# Designing an antibody against a KTSC domain

The target is a KTSC domain-containing protein from Pseudomonadota, and the sequence shown may be just one domain of it. The antibody Fv covers a site where β-strands meet a helical stretch and neighboring loops.

Target sequence: MKRRRVDSTNITSIGYDERTKILEIEFNSGSTYQYNNVPVSEYIKLINADSVGKHFHQNIKNNYGFKKL

Starting antibody: VH: EVHLVESGGALVKPGGSLKLSCAASGFTFSNSRMSWVRQTPDKRLEWVATIYGKSGSTYYPDSVKGQFTISRDNAKNTLYLQMSSLKSEDTAMYYCSINNDYGMEYWGQGTSVTVSS VL: DVLMTQTPLSLPVSLGDQASISCKSSQSIPSDPFMDDLEWYLQKPGQSPKLLVYKISERLSGVPDRFSGSGSGTDFTLKISRVEAEDLGTYYCFQSLYQPHAFGGGTKLEIK

A model of the two together, with the target as the first chain:
């Protein structure tokens, strides 16, 4: 999955695949996680948020299941 | 104040079915990640189901996949665990919990399920 | 599956003793921001489990500072610097980064 770098103290890059609805997040450690069943509207809100990390924590963490890569 | 109360535990025969309920209050129910955890008579704790908030995605260990179904009714602020084809190894205290930013911070008091002839 | 192995299974102590409980995972558990990773729970007799420590080392609000979580990779420890009567019960480590989510087998902290 292709990712874009983001301006965050904790997150290095974020990717999204609209066909599979998978959101992919790379942390500064290099660890990468895939979140399932994420609608494109949620991805758009995340990448446009004032704080990507805060938005993830408040809106994604408890709403979508994940797999660590 | 977060409050969780489980109910529906019973004595059932092998092969039987049972539906557990968890009545919830004091938090935004529809956006919450919630789980069922059971404790067998030997005091081992076992995660048995999780449901996510907005997506409604559900996850189970292989040991209960296809046997248990976690669900929720947001209008009633109630979490459910539908159990079928019950076996003696399903005998346990069943807890519901909320997985928040810290982990499973809030637990109910549990409801007892016994599967015996 | 990730196995969580706790030692000892039973830990007899006198009040005021230091106690140390080990939890080892069969697979490395990284500690990334915002992600659940390694937690410690206490279950007192007749009660539900209660969260004590999250993110390996962070105490939940209201947990006394005599509790200290530490570790990384596959090796994690919960220490109690001076055991009090209210600390008695069974301690469980838990990981929810990998499915299936898994508890350790428990360590019973009890009076000698």
């Amino acid at each position: 999955m292709k990712r874009r770098r983001v301006d965050s103290t904790n997150i290095t890059s974020i990717g999204y695949d609209e066909r599979t609805k998978i959101l992919e997040i790379e942390f500064n450690s290099g660890s990468t996680y895939q979140y399932n069943n994420v609608p494109v509207s949620e991805y758009i809100k995340l990448i446009n948020a004032d704080s990507v990390g805060k938005h993830f924590h408040q809106n994604i963490k408890n709403n979508y299941g994940f797999k660590k890569l | 104040e977060v409050h969780l109360v489980e109910s529906g535990g019973a004595l059932v025969k092998p092969g039987g079915s049972l539906k557990l309920s968890c009545a919830a209050s004091g938090f935004t129910f529809s956006n919450s990640r919630m789980s069922w955890v059971r404790q067998t008579p030997d005091k081992r704790l076992e995660w048995v189901a999780t449901i996510y908030g907005k997506s409604g995605s559900t996850y189970y260990p292989d040991s209960v996949k296809g046997q248990f179904t976690i669900s929720r009714d947001n209008a009633k602020n109630t979490l459910y665990l539908q159990m079928s084809s019950l076996k003696s190894e399903d005998t346990a205290m069943y807890y519901c919990s909320i997985n928040n930013d810290y982990g499973m911070e809030y637990w109910g008091q549990g409801t007892s399920v016994t599967v015996s002839s | 599956d990730v196995l969580m192995t706790q030692t000892p299974l039973s830990l007899p102590v006198s009040l005021g003793d230091q106690a140390s409980i080990s939890c080892k995972s069969s697979q490395s558990i990284p500690s990334d921001p915002f992600m659940d990773d390694l937690e410690w729970y206490l279950q007192k007799p007749g009660q539900s489990p209660k969260l004590l420590v999250y993110k390996i080392s962070e105490r939940l609000s209201g947990v006394p500072d005599r509790f200290s979580g530490s570790g990384s990779g596959t090796d994690f420890t919960l220490k109690i610097s001076r055991v009090e009567a209210e600390d008695l019960g069974t301690y469980y480590c838990f990981q929810s980064l990998y499915q299936p989510h898994a508890f350790g087998g428990g360590t019973k902290l009890e009076i000698k």

Numbering runs sequentially along each chain, without an antibody numbering scheme. Antibody residues are marked heavy-chain or light-chain, and unmarked residues belong to the target. All structures here are models, and every statement about binding is computed from them rather than measured. Each round mutates the current lead, initially the starting antibody, and is compared with it.

## The heavy chain around target N62

Round 1 tests heavy-chain Y52F. The tyrosine, in CDR-H2, lies along N62, N63, Y64 and G65. Predicted binding is about unchanged, so the current lead stays. Phenylalanine keeps those contacts and reaches F66, while light-chain D32 loses contact with F27 and light-chain L97 with F66. The ring appears to matter more than its hydroxyl.

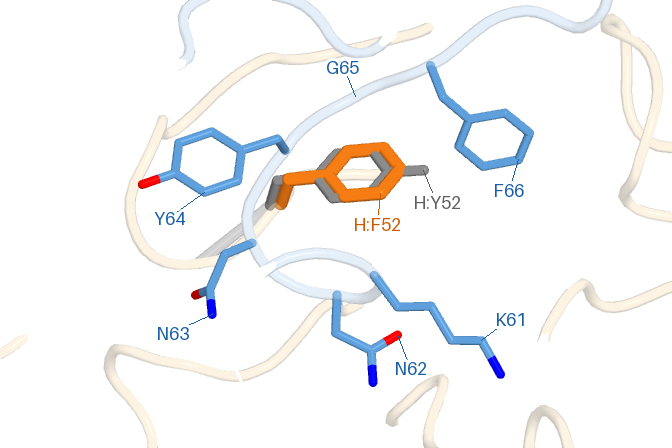
Heavy-chain Y52F beside target K61 through F66, with the old side chain in gray, the new one in orange and target residues in blue. In every panel, a dashed line is a polar contact in that particular model; the text follows the consensus of the predictions, so the two can differ.

Round 2 makes heavy-chain D101N in CDR-H3. The aspartate rests against H57 and hydrogen-bonds to it, while its backbone bonds to K61. The mutation is predicted to improve binding and becomes part of the current lead. Asparagine gives up that hydrogen bond to H57, keeps the other contacts and gains a bond to N62. An amide can donate as well as accept hydrogen bonds, and costs less to bury than a carboxylate, which may explain the gain.

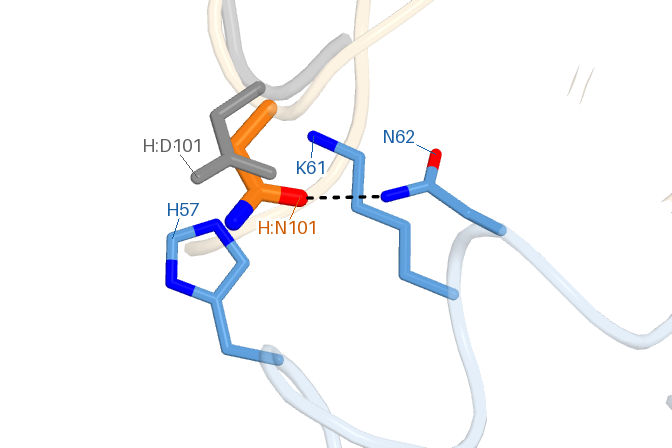
Heavy-chain D101N with target H57, K61 and N62.

Round 3 tries heavy-chain N31S, at a CDR-H1 residue that only grazes N62 and N63. Predicted binding holds steady, and the mutation is not kept. Serine is just as peripheral, so there is probably little to gain or lose.

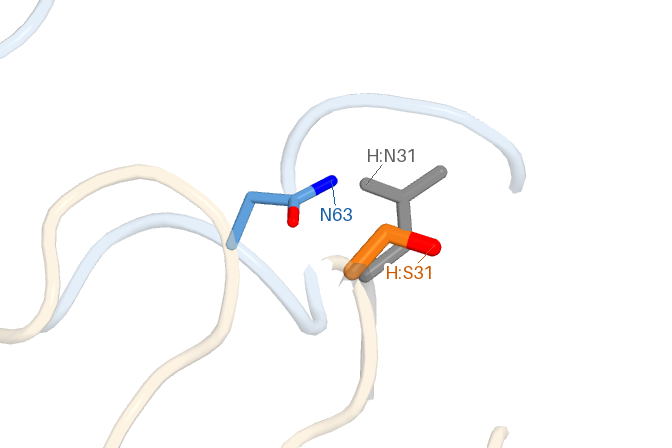
Heavy-chain N31S near target N63.

## CDR-L1 between strands and helix

Round 4 combines heavy-chain Y52F + light-chain F34H. The tyrosine follows N62 through G65, while the phenylalanine sits against N10, G53, F56 and H57, its backbone bonded to K61. The pair is a much poorer predicted binder and is dropped.

The new heavy-chain ring again reaches F66. Histidine hydrogen-bonds to N10 and H57 and touches F27, but leaves G53 and F56, and light-chain D32 loses its bond to S31. Since heavy-chain Y52F alone was neutral on the earlier lead, histidine is the likelier cause. Its polar bonds seem a poor exchange for nonpolar contact with the helix.

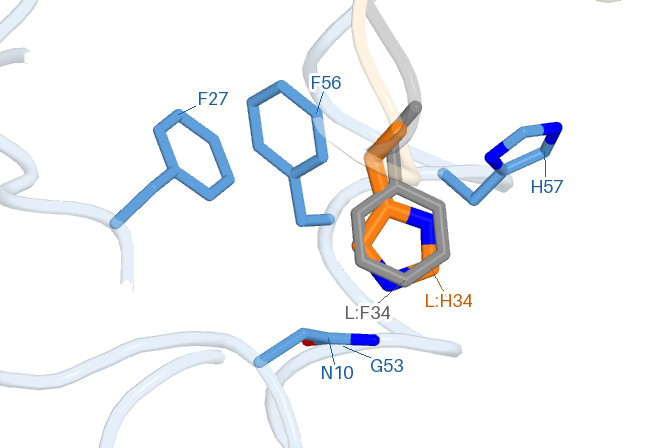
Light-chain F34H with target N10, F27, G53, F56 and H57.

Round 5 introduces light-chain D32N. This aspartate touches F27 and Y33 and hydrogen-bonds to S29, S31 and Y33. The swap is predicted to impair binding severely, and the current lead stands. Asparagine retains only the F27 contact, although light-chain F34 now reaches I11. The target's clustered hydroxyls probably want a charged acceptor. The same substitution that helped in round 2 thus meets very different surroundings here.

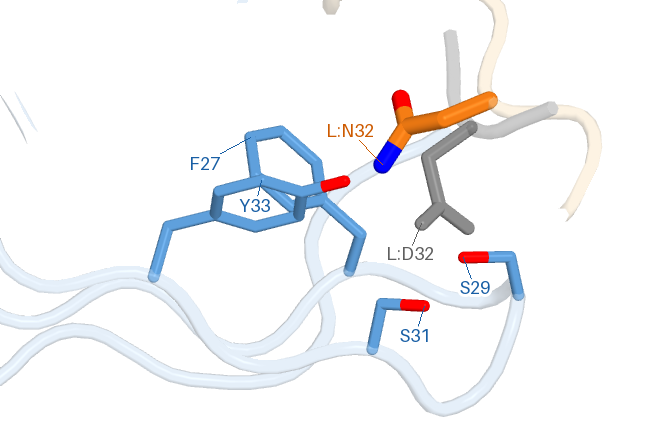
Light-chain D32N with target F27, S29, S31 and Y33.

Round 6 returns to the ring that lies against N10, G53, F56 and H57, with light-chain F34W. The result is a better predicted binder and takes over as the current lead. Tryptophan preserves those contacts and the backbone bond to K61, and extends to I11, I25, F27 and V52. Heavy-chain R33 also no longer sits close to the like-charged K61, but that happened in round 4 too. The more plausible explanation is a hydrophobic pocket that phenylalanine only partly filled.

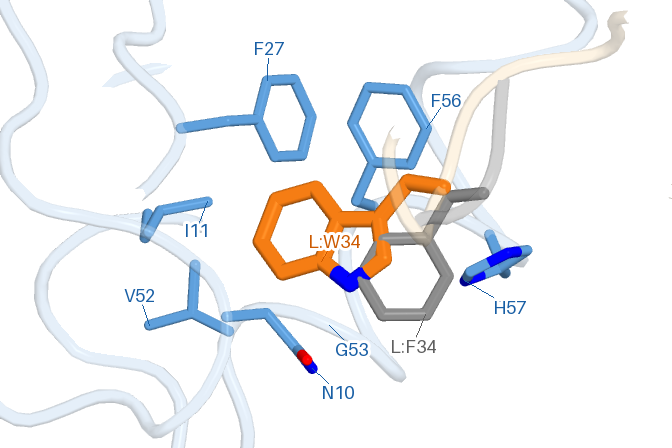
Light-chain F34W with target N10, I11, F27, V52, G53, F56 and H57.

## The F66 strand and the rim of the site

Round 7 pairs heavy-chain N100D + light-chain Q99W. The asparagine in CDR-H3 just brushes N62, and the glutamine in CDR-L3 makes only slight contact with F66. Together they are predicted to improve binding, and both are carried forward.

The aspartate remains marginal, whereas tryptophan lies against F66 and hydrogen-bonds to its backbone. Heavy-chain S57 and heavy-chain Y59 gain bonds to N36, and the latter also bonds to the F66 backbone. Heavy-chain K54 loses its salt bridge with E42, and light-chain L97 leaves F66. The tighter fit along this strand could explain the gain, but neither mutation is tested alone, so neither can take the credit.

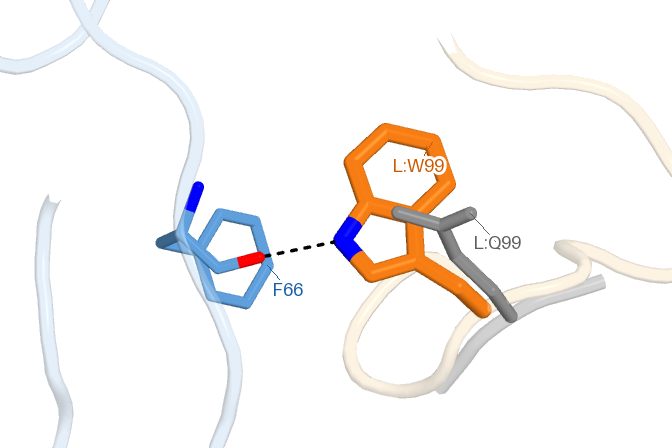
Light-chain Q99W beside target F66.

Round 8 repeats heavy-chain N31S on the updated lead, where the asparagine still only skims N62 and N63. Again predicted binding is essentially the same, and asparagine stays. Serine makes the same faint contacts, so the intervening mutations have apparently given this position no larger role.

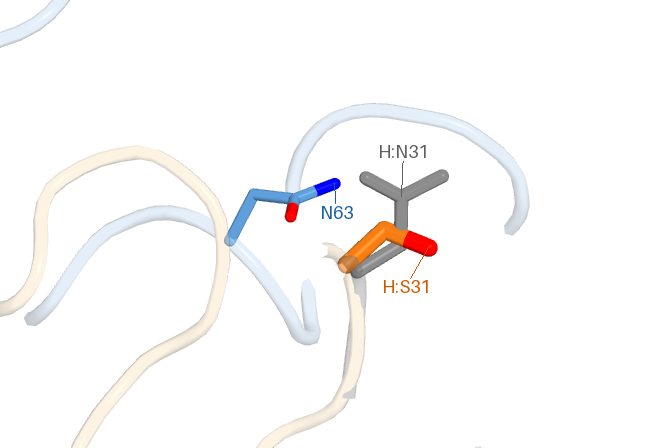
Heavy-chain N31S near target N63.

Round 9 applies heavy-chain Y59F + light-chain D32G. The tyrosine touches G65 and bonds to N36 and the F66 backbone. The aspartate contacts F27 and bonds to S29, S31 and Y33. This design is a far poorer predicted binder and is set aside. The model finds no reliable placement for it, so new contacts cannot be described. Both mutations remove hydrogen-bonding groups. Round 5 suggests that losing the aspartate could be enough, but the cost of losing the hydroxyl remains unknown.

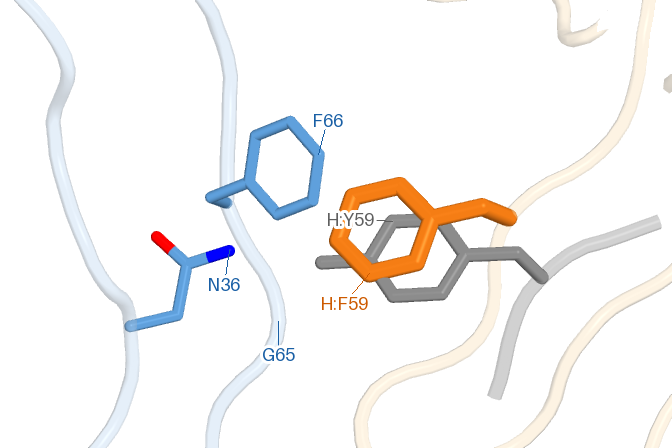
Heavy-chain Y59F with target N36, G65 and F66.

## Loop residues facing N10 and N62

Round 10 examines light-chain P33S, where proline rests against N10 and F27. The mutation is predicted to impair binding greatly, so proline is retained. Serine trades those contacts for a hydrogen bond to N10. Elsewhere, light-chain M35 loses touch with Y35, and heavy-chain S57 loses its bond to N36. Proline probably supplies both a nonpolar surface and the stiffness that positions its CDR-L1 neighbors.

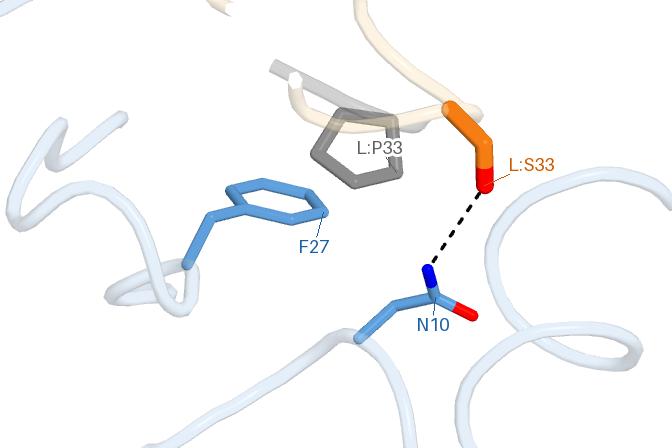
Light-chain P33S with target N10 and F27.

Round 11 makes heavy-chain R33Y in CDR-H1. The arginine lies against N62 and hydrogen-bonds to it. A much poorer predicted binder results, leaving the current lead in place. Tyrosine touches N62 without bonding to it, and heavy-chain G53, K54 and S55 lose hydrogen bonds to N62 and N63. New contacts elsewhere, with F56, N62 and Y64, evidently do not compensate. Arginine may help hold this target segment in register with CDR-H2.

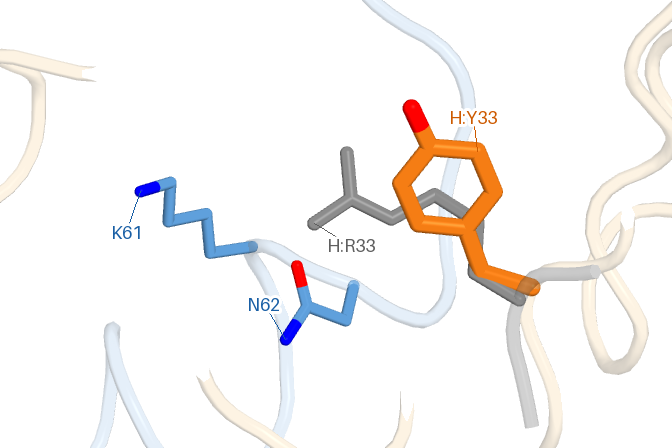
Heavy-chain R33Y with target K61 and N62.

Round 12 brings together heavy-chain Y52T + heavy-chain Y59N. The first tyrosine spans N62 through G65, and the second engages N36, G65 and the F66 backbone. The combination is predicted to impair binding and is not adopted.

Threonine bonds to the N63 backbone but covers only N63 and Y64, while asparagine makes no lasting target contact. Heavy-chain R33, S57 and N101 also lose hydrogen bonds, although contacts with F56 and H57 appear elsewhere. The shorter side chains probably cover too little of this surface, but their separate effects are unresolved.

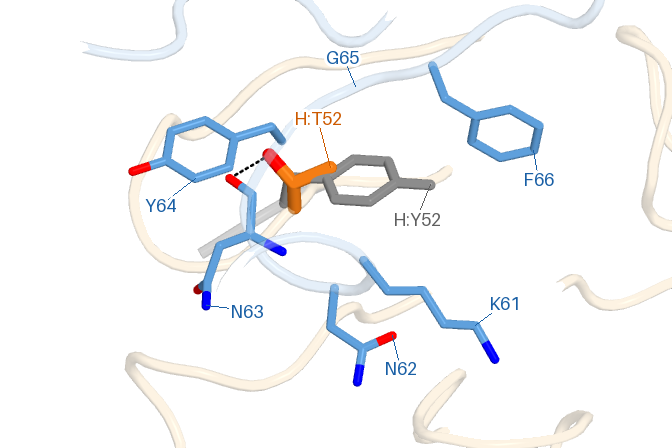
Heavy-chain Y52T with target K61 through F66.

## The aromatic face and the N62–N63 segment

Round 13 tests light-chain M35V. Methionine stretches across F27, Y33, Y35 and F66. Predicted binding is comparable, and the current lead keeps methionine. Valine reaches only F27 and Y33, and light-chain W34 loses contact with I25. The contacts do not explain why this costs so little, though a smaller hydrophobic residue seems adequate.

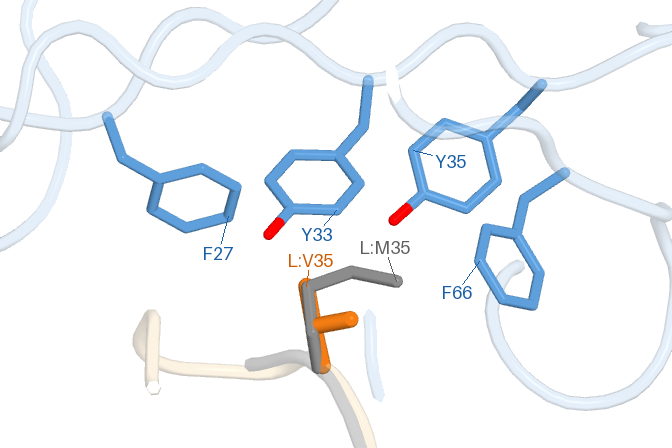
Light-chain M35V with target F27, Y33, Y35 and F66.

Round 14 introduces heavy-chain G53M, at a glycine whose backbone hydrogen-bonds to the backbone of N62. The variant is a poorer predicted binder and is discarded. Methionine finds no stable target contact. Heavy-chain R33 fits less closely against N62, and heavy-chain K54 and N101 lose bonds to N63 and H57, respectively, though light-chain M35 gains F56. Glycine likely permits a close backbone approach that a bulky side chain disturbs.

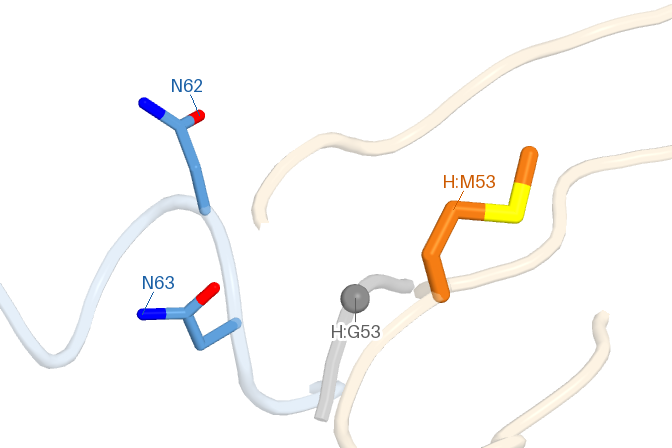
Heavy-chain G53M with target N62 and N63.

Round 15 tries heavy-chain R33T, again replacing the arginine that touches and bonds to N62. It is predicted to impair binding sharply, and arginine stays. Threonine bonds to the N62 backbone, and heavy-chain K54 regains the E42 salt bridge, touches Y64 and pairs backbone to backbone with N63. Yet the same CDR-H2 bonds disappear as in round 11. With both a large ring and a small polar residue faring badly, arginine's reach and hydrogen-bond donors appear important.

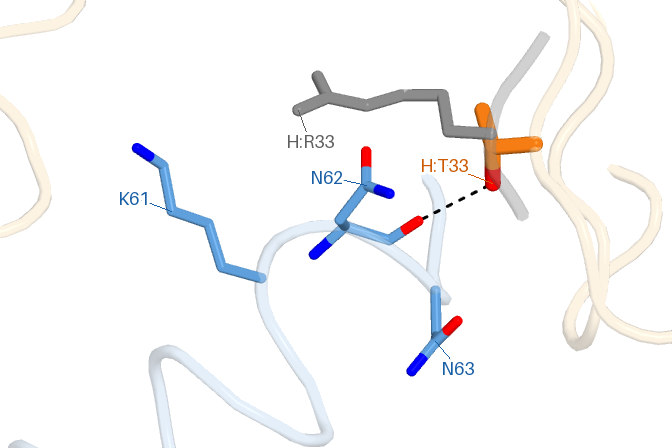
Heavy-chain R33T with target K61, N62 and N63.

## The resulting interface

The best design carries heavy-chain N100D + heavy-chain D101N + light-chain F34W + light-chain Q99W. It is a far better predicted binder than the starting antibody, and its interface is modeled with confidence.

Final antibody: VH: EVHLVESGGALVKPGGSLKLSCAASGFTFSNSRMSWVRQTPDKRLEWVATIYGKSGSTYYPDSVKGQFTISRDNAKNTLYLQMSSLKSEDTAMYYCSINDNYGMEYWGQGTSVTVSS VL: DVLMTQTPLSLPVSLGDQASISCKSSQSIPSDPWMDDLEWYLQKPGQSPKLLVYKISERLSGVPDRFSGSGSGTDFTLKISRVEAEDLGTYYCFQSLYWPHAFGGGTKLEIK

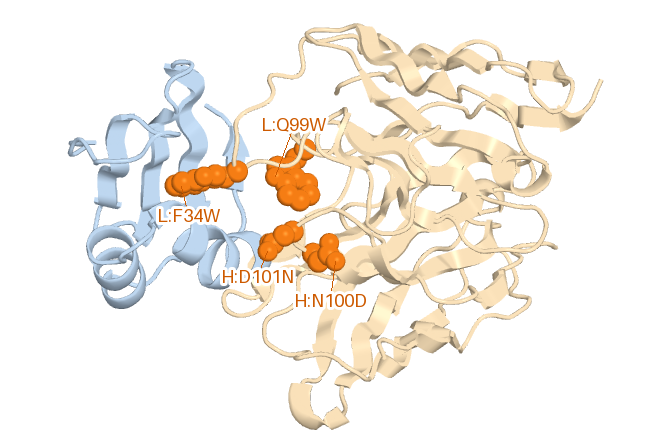
The whole final complex, with the target in pale blue, the antibody in pale orange and side chains that differ from the start as orange spheres.

## What this target wants

In CDR-L1, the predictions favor a carboxylate at light-chain 32 for the hydroxyls of S29, S31 and Y33, proline at light-chain 33, and tryptophan at light-chain 34 to fill the pocket between strands and helix. Light-chain 35 accepts either methionine or valine.

Around N62 and N63, they favor arginine at heavy-chain 33, glycine at heavy-chain 53 and an amide at heavy-chain 101, while heavy-chain 31 tolerates asparagine or serine. The case for aromatic rings at heavy-chain 52 and 59 rests on paired mutations, as does that for light-chain W99 with heavy-chain D100.

The models argue against neutralizing light-chain D32, trading nonpolar contacts at light-chain 33 or 34 for hydrogen bonds, and disturbing the backbone bonds between CDR-H2 and the N62–N63 segment.